# Reading a nanobody interface on a DUF3224 protein

The surface in question is a run of strands, bordered by loops, on a DUF3224 domain-containing protein from Acidobacteriota. It offers a nanobody a mixture of charged, polar and hydrophobic side chains. All structures and binding effects described here are predicted by a model, and none has been measured.

The target, possibly one domain of the protein: MNGTYQYNFTGKFKGTSNEIKILALGKGKIKLAFDLTYPYIDATGGLTANVGTLEGIADISGDIATYSSNEFGDCKITITFVKPGTIEATQYGGSACGFGHNVSANGTYKKVTGVKPKI

The starting nanobody: QVQLVESGGGLVQAGGSLRLSCAASGFTVSEKTMYWYRQAPGKEREWVAAISSRYNFTEYADSVKGRFTISRDNAKNTVYLQMNSLKPEDTAVYYCYVNKDRFYWGQGTQVTVSA

Backbone model:
Amino acid sequence: MNGTYQYNFTGKFKGTSNEIKILALGKGKIKLAFDLTYPYIDATGGLTANVGTLEGIADISGDIATYSSNEFGDCKITITFVKPGTIEATQYGGSACGFGHNVSANGTYKKVTGVKPKI
Amino acid sequence: QVQLVESGGGLVQAGGSLRLSCAASGFTVSEKTMYWYRQAPGKEREWVAAISSRYNFTEYADSVKGRFTISRDNAKNTVYLQMNSLKPEDTAVYYCYVNKDRFYWGQGTQVTVSA
């Protein structure tokens, strides 16, 4: 489960990604780092994005890890380990996670490296 | 340990400019998305600007777009907020913020814009 997982945007957004770093801590805990974007083409035709980052400790039981916080309201993000090298992230609470406009952790992420991340 | 120290606030007339600095220690600013927030008296703290870690994307609240510019100097481990065309509505304490292993806020710097 340790590693860096990416959701890669396609088409005109190719080359940007959402990224989740996962570090197993043992004893039912994992450390998570989210680096998220919502890419768009601005009025000048340039590529830009709204952004959001978050890191913290999640509780894991079976195949599901749960992160929660109250800093910006009720924020909850679940990580499901659906198969080797693939996770599904689901965000609850919308803007309550402190991310920029339209930025979401939601999606299927593929492992791009198993090297233990620095978080 | 993580510390964020804001500076550069002050009193300025409407239409003027200020540059805020956020000196960071305990982490590298280029590795995290960095944020500016502000809080006016009697109001909730509101987001102002962000600069991404991986792509240098910048994002701004609608109320400041075109007037404020966020940037960073990795050699000085410092984030800046250039504030132009200031309005009385921009009067607030300005905070630098990062989420690393927990939520870190600076102590803030006061910006006061007089009519």

Numbering runs sequentially along each chain, without an antibody numbering scheme. Each mutant is made from the best design so far, called the parent sequence, and compared with it. At the outset, the model cannot place the nanobody on the target with confidence.

## R54→K/F103→Y

What happens when the nanobody trades arginine for lysine in CDR2 and adds a hydroxyl to a CDR3 ring? The mutant scores below the parent sequence. Both mutations are conservative, but neither design has a reliable pose, so contacts cannot explain the drop.

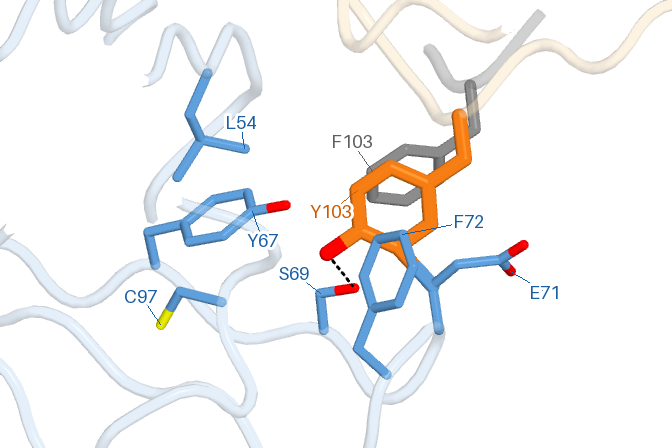
F103→Y, with the old side chain in gray, the new one in orange and target residues including L54, S69 and F72 in blue. The close-ups each come from a single predicted structure, whose polar contacts are dashed; the text goes by what most predictions agree on, which may be fewer bonds.

## K100→R/F103→K

How does CDR3 fare with one positive side chain swapped for another and a ring replaced by lysine? Computed binding goes down. The loop gains charge and loses hydrophobic surface, but its placement remains too uncertain to blame either change.

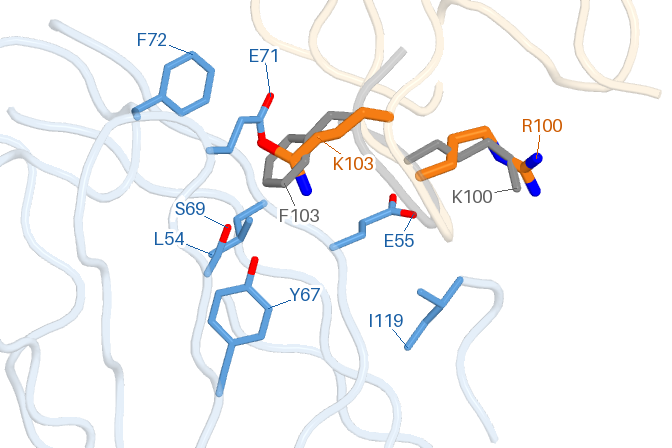
K100→R/F103→K, shown with target residues including L54, E55, E71 and F72.

## S52→N/R54→N

What do two asparagines do in CDR2? This pair scores below the parent sequence. The amides can form hydrogen bonds, at the cost of one positive charge, but no dependable pose emerges to show partners for them.

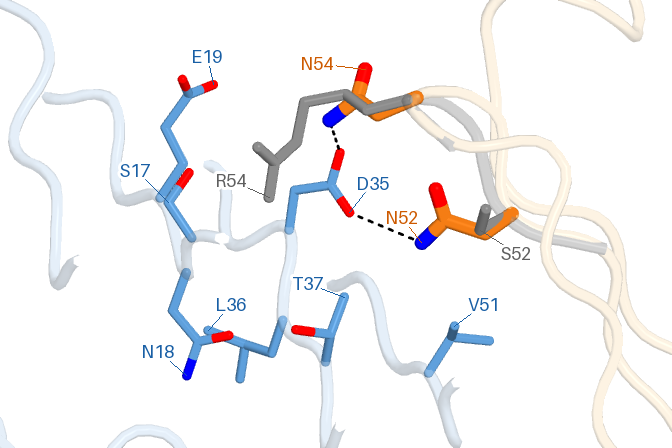
S52→N/R54→N, shown with target residues including S17, E19, D35 and V51.

## R54→E

Suppose the charge at this CDR2 position is reversed? Computed binding falls. As a single mutation, this shows a preference for arginine over glutamate, although the unsettled pose leaves the reason open.

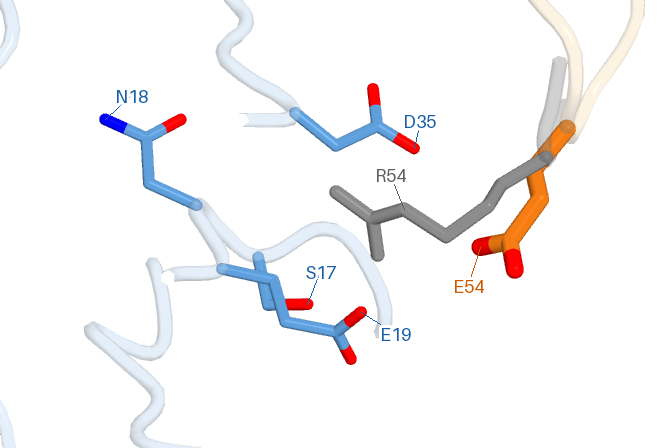
R54→E, shown with target S17, N18, E19 and D35.

## F103→M

How does flexible methionine compare with phenylalanine in CDR3? It scores below the parent sequence. Both are hydrophobic, so ring shape may matter, but there are no trustworthy contacts to support that inference.

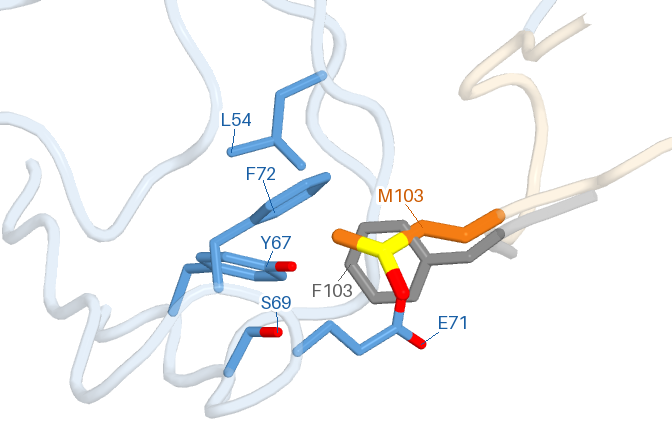
F103→M, shown with target residues including L54, Y67 and F72.

## N99→F/F103→Q

What if CDR3 gains a ring at one position and exchanges a ring for an amide at another? Computed binding goes down. The model still cannot settle on a pose, and the two effects cannot be separated.

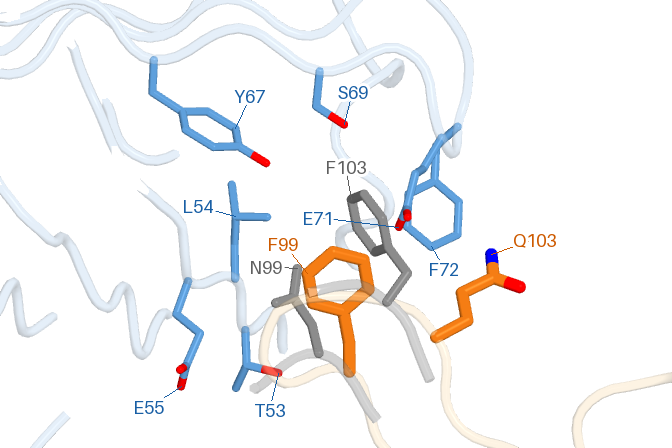
N99→F/F103→Q, shown with target residues including T53, L54, E55 and F72.

## F57→Y

What does one added hydroxyl do on a CDR2 ring? The mutant scores below the parent sequence. Burying a hydroxyl without a partner can be costly, though with no reliable placement this is only a possibility. The starting nanobody remains the parent sequence.

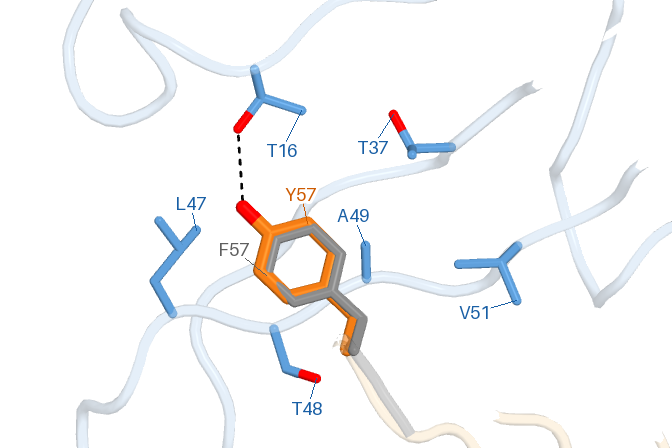
F57→Y, shown with target residues including T37, L47, A49 and V51.

## Y55→H/E59→G

What follows when CDR2 takes a smaller ring and gives up an acidic side chain? Computed binding goes up sharply, and this mutant becomes the parent sequence.

A confident pose now appears. The nanobody's H55 only brushes target G15, T16, S17 and T37, while its G59 forms a backbone-to-backbone hydrogen bond with target A49. Having no side chain, glycine plausibly lets the two backbones approach closely. The mutations arrive together, however, so the gain belongs to the pair.

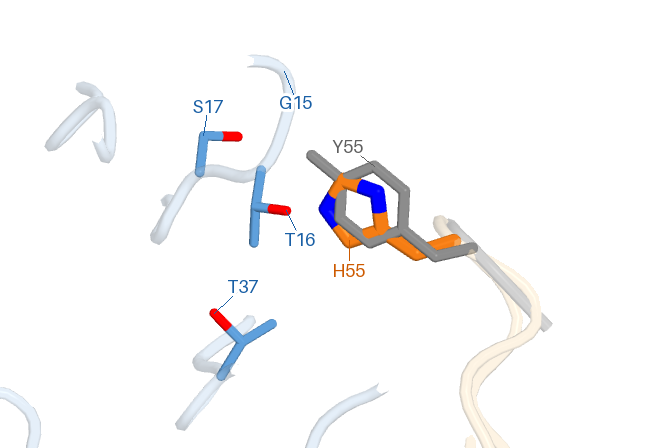
Y55→H, shown with target G15, T16, S17 and T37.

## D101→G

What happens when CDR3 exchanges an aspartate for glycine? The mutant scores above the parent sequence and replaces it.

The nanobody's D101 only grazes target E55, whereas G101 hydrogen-bonds to it through the backbone. Removing a negative charge beside a glutamate probably relieves repulsion and may allow that closer approach.

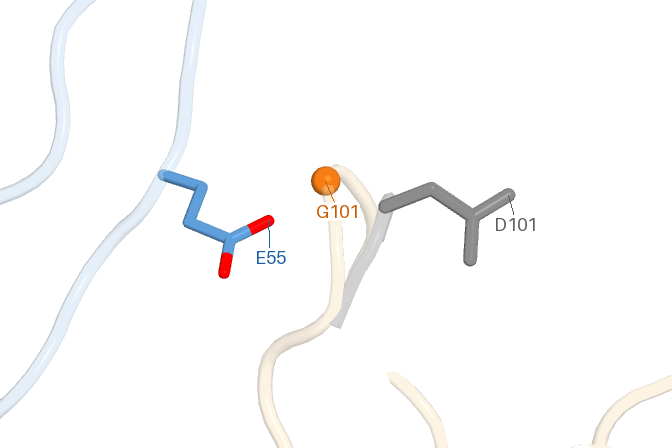
D101→G, shown with target E55.

## K32→Y/Y97→I

How does the nanobody respond to tyrosine in CDR1 and isoleucine in CDR3? Computed binding drops steeply.

Its K32 forms a salt bridge with target E55, which neutral Y32 hardly reaches. I97 still rests against target F72, as Y97 does. Elsewhere, the nanobody loses F57's packing on target L47, F103's packing on target S69 and G59's backbone bond to target A49. The missing salt bridge is a plausible cause, but neither mutation is isolated.

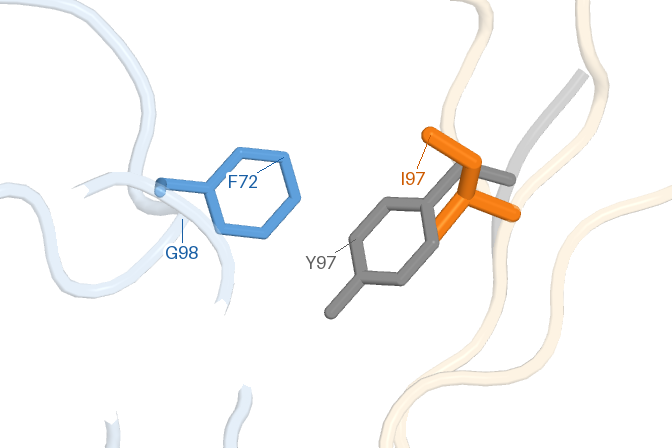
Y97→I, shown with target F72 and G98.

## K32→S/N99→R

Suppose a positive charge leaves CDR1 and another appears in CDR3? This mutant scores far below the parent sequence.

The pose becomes unreliable. In the parent sequence, K32 pairs with target E55, while N99 packs against target L54 and hydrogen-bonds to the backbone of target E55. Serine cannot form the salt bridge, and arginine may be too large for asparagine's place. Either could account for the loss.

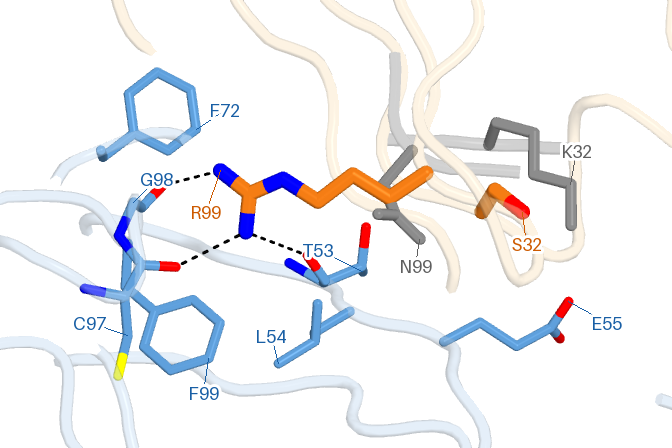
K32→S/N99→R, shown with target residues including T53, L54 and E55.

## T58→V

What changes when a CDR2 hydroxyl becomes a methyl group? Computed binding stays about level, and the parent sequence is kept.

Threonine and valine have similar shapes, and both hydrogen-bond to target T48 through their backbone. That contact does not require the hydroxyl, which likely explains the tolerance.

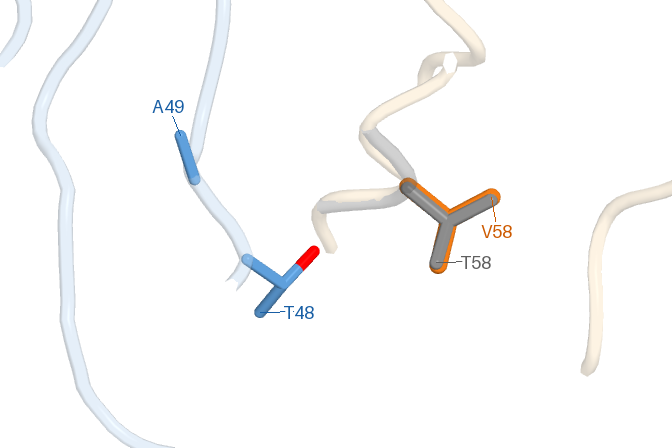
T58→V, shown with target T48 and A49.

## R54→N/N99→Y

How do an amide in CDR2 and a ring in CDR3 fare together? Computed binding goes far down.

The model can no longer place the nanobody reliably. In the parent sequence, R54 packs against target E19 and D35 and forms salt bridges with both. It also hydrogen-bonds to target S17 and to the backbones of target S17 and D35. Asparagine lacks the reach and charge to do all this. Tyrosine may also disturb N99's fit against target L54 and E55, so the blame is unresolved.

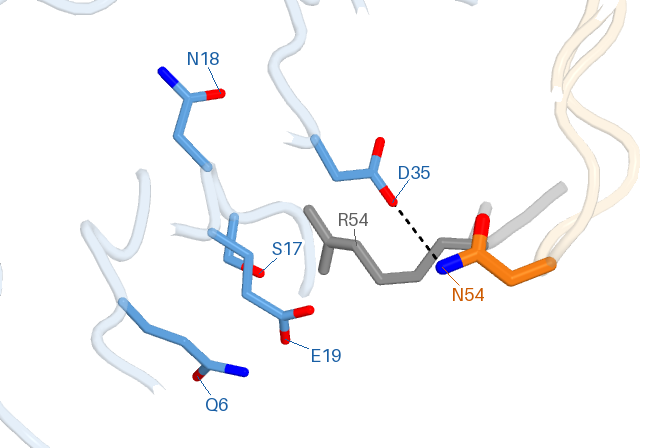
R54→N, shown with target residues including S17, E19 and D35.

## Y35→P/R54→G

What about proline in CDR1 with glycine in CDR2? The result scores well below the parent sequence, a large loss.

Here too, no dependable pose survives. The nanobody's Y35 hydrogen-bonds to both the side chain and backbone of target T53. Proline removes the tyrosine hydroxyl and may distort the nanobody's backbone, while glycine removes the arginine that pairs with target E19 and D35. Either change could be damaging.

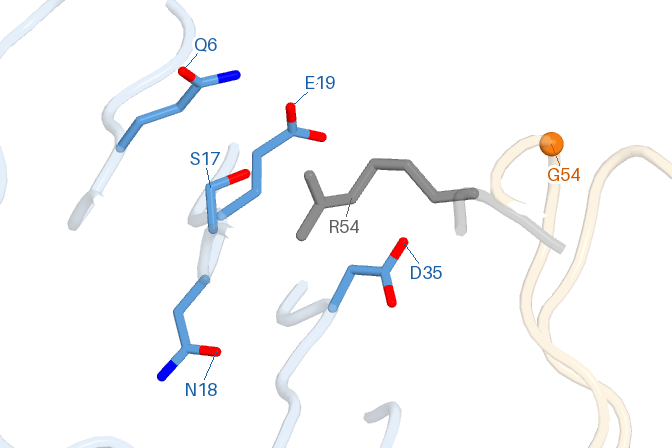
R54→G, shown with target residues including S17, E19 and D35.

## G59→L

What does a hydrophobic side chain do in place of this CDR2 glycine? Computed binding falls sharply.

L59 packs against target A49, N50 and V51, and the nanobody's N99 gains packing on target E55. But the backbone bond to target A49 disappears. In the framework, W47 loses its packing on target N50 and G100, and Y37 loses its bond to the backbone of target G98. Leucine seems to wedge the surfaces apart, a reading that also fits the larger glutamate in the starting design.

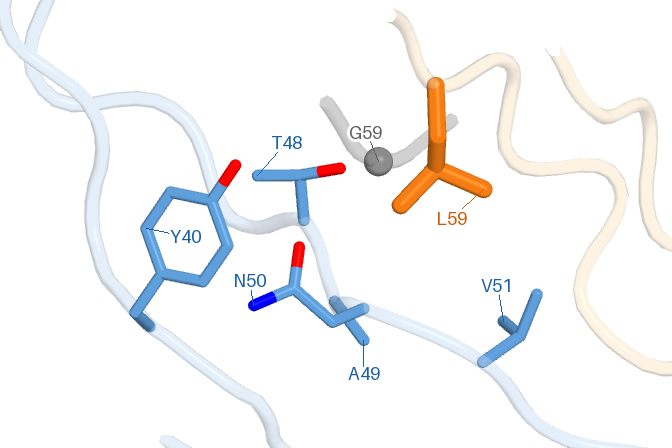
G59→L, shown with target residues including A49, N50 and V51.

## R54→L

How does leucine compare with arginine in CDR2? It scores far below the parent sequence.

L54 still packs against target D35, but the salt bridges and hydrogen bonds are gone, and the nanobody's F57 loses its packing on target L47. This single mutation isolates the importance of R54. The acidic patch appears to favor a long, positive hydrogen-bond donor, consistent with the earlier replacements, although lysine is tried only alongside another mutation.

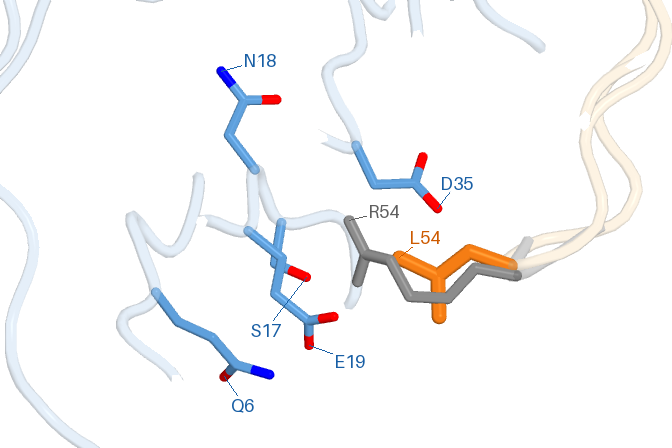
R54→L, shown with target residues including S17, E19 and D35.

## N99→Q/G101→R

What happens when CDR3 takes a longer amide and an arginine? Computed binding goes up, and the mutant becomes the parent sequence.

Q99 keeps the packing on target L54 and the bond to the backbone of target E55, and now packs against E55 too. R101 gives up glycine's bond to target E55 and lies near target K31, a like charge. The nanobody's T33 gains a hydrogen bond to target T53, while its Y35 retains only the bond to that residue's backbone and its F103 leaves target L54. Glutamine's extra reach may help, but these mixed changes do not fully explain the gain or assign it to one mutation.

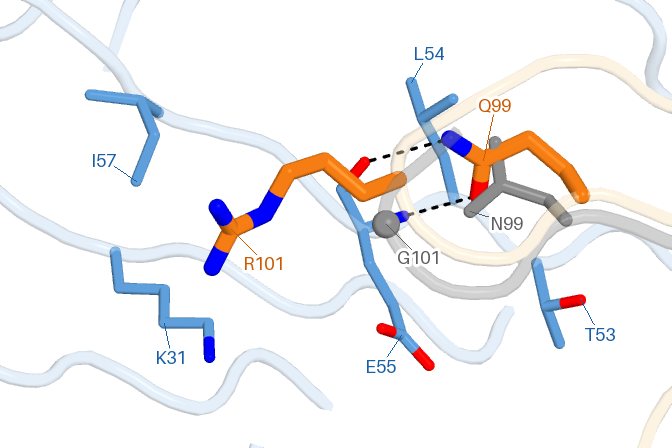
N99→Q/G101→R, shown with target residues including K31, L54 and E55.

## The resulting nanobody

The best design carries Y55→H/E59→G/N99→Q/D101→R relative to the start. It scores far above the starting nanobody, and its predicted interface is confident.

Its sequence: QVQLVESGGGLVQAGGSLRLSCAASGFTVSEKTMYWYRQAPGKEREWVAAISSRHNFTGYADSVKGRFTISRDNAKNTVYLQMNSLKPEDTAVYYCYVQKRRFYWGQGTQVTVSA

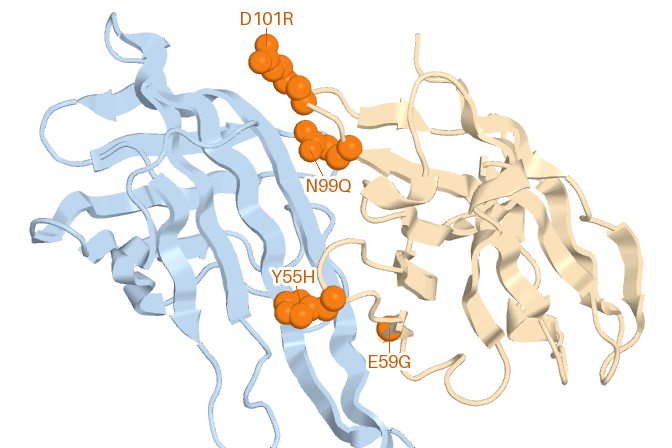
The final complex, with the target in pale blue, the nanobody in pale orange and side chains that differ from the start as orange spheres.

## What this target asks of a binder

The predictions favor positive side chains facing the target's acids: nanobody R54 at target E19 and D35, most clearly, and K32 at target E55. Framework R45 likewise pairs with target E71.

They also favor close backbone contact, with nanobody positions 58 to 60 bonding to target T48, A49 and N50. Glycine suits position 59, while 58 accepts threonine or valine.

Nanobody rings supply much of the modelled packing. F57 lies against target L47, A49 and V51, H55 against T16, and W47 against N50, G100 and H101. Its Y37, Y97, F103 and W105 gather around target F72. Among the polar contacts, nanobody T33 and Y35 bond to target T53, and an amide at 99 fits beside target L54 and E55.

The predictions argue most firmly against bulk at nanobody position 59 and a hydrophobic replacement for R54, and they disfavor an acid at 101. Rings or arginine at 99, and the loss of K32, also deserve caution, although each is seen only in paired mutations.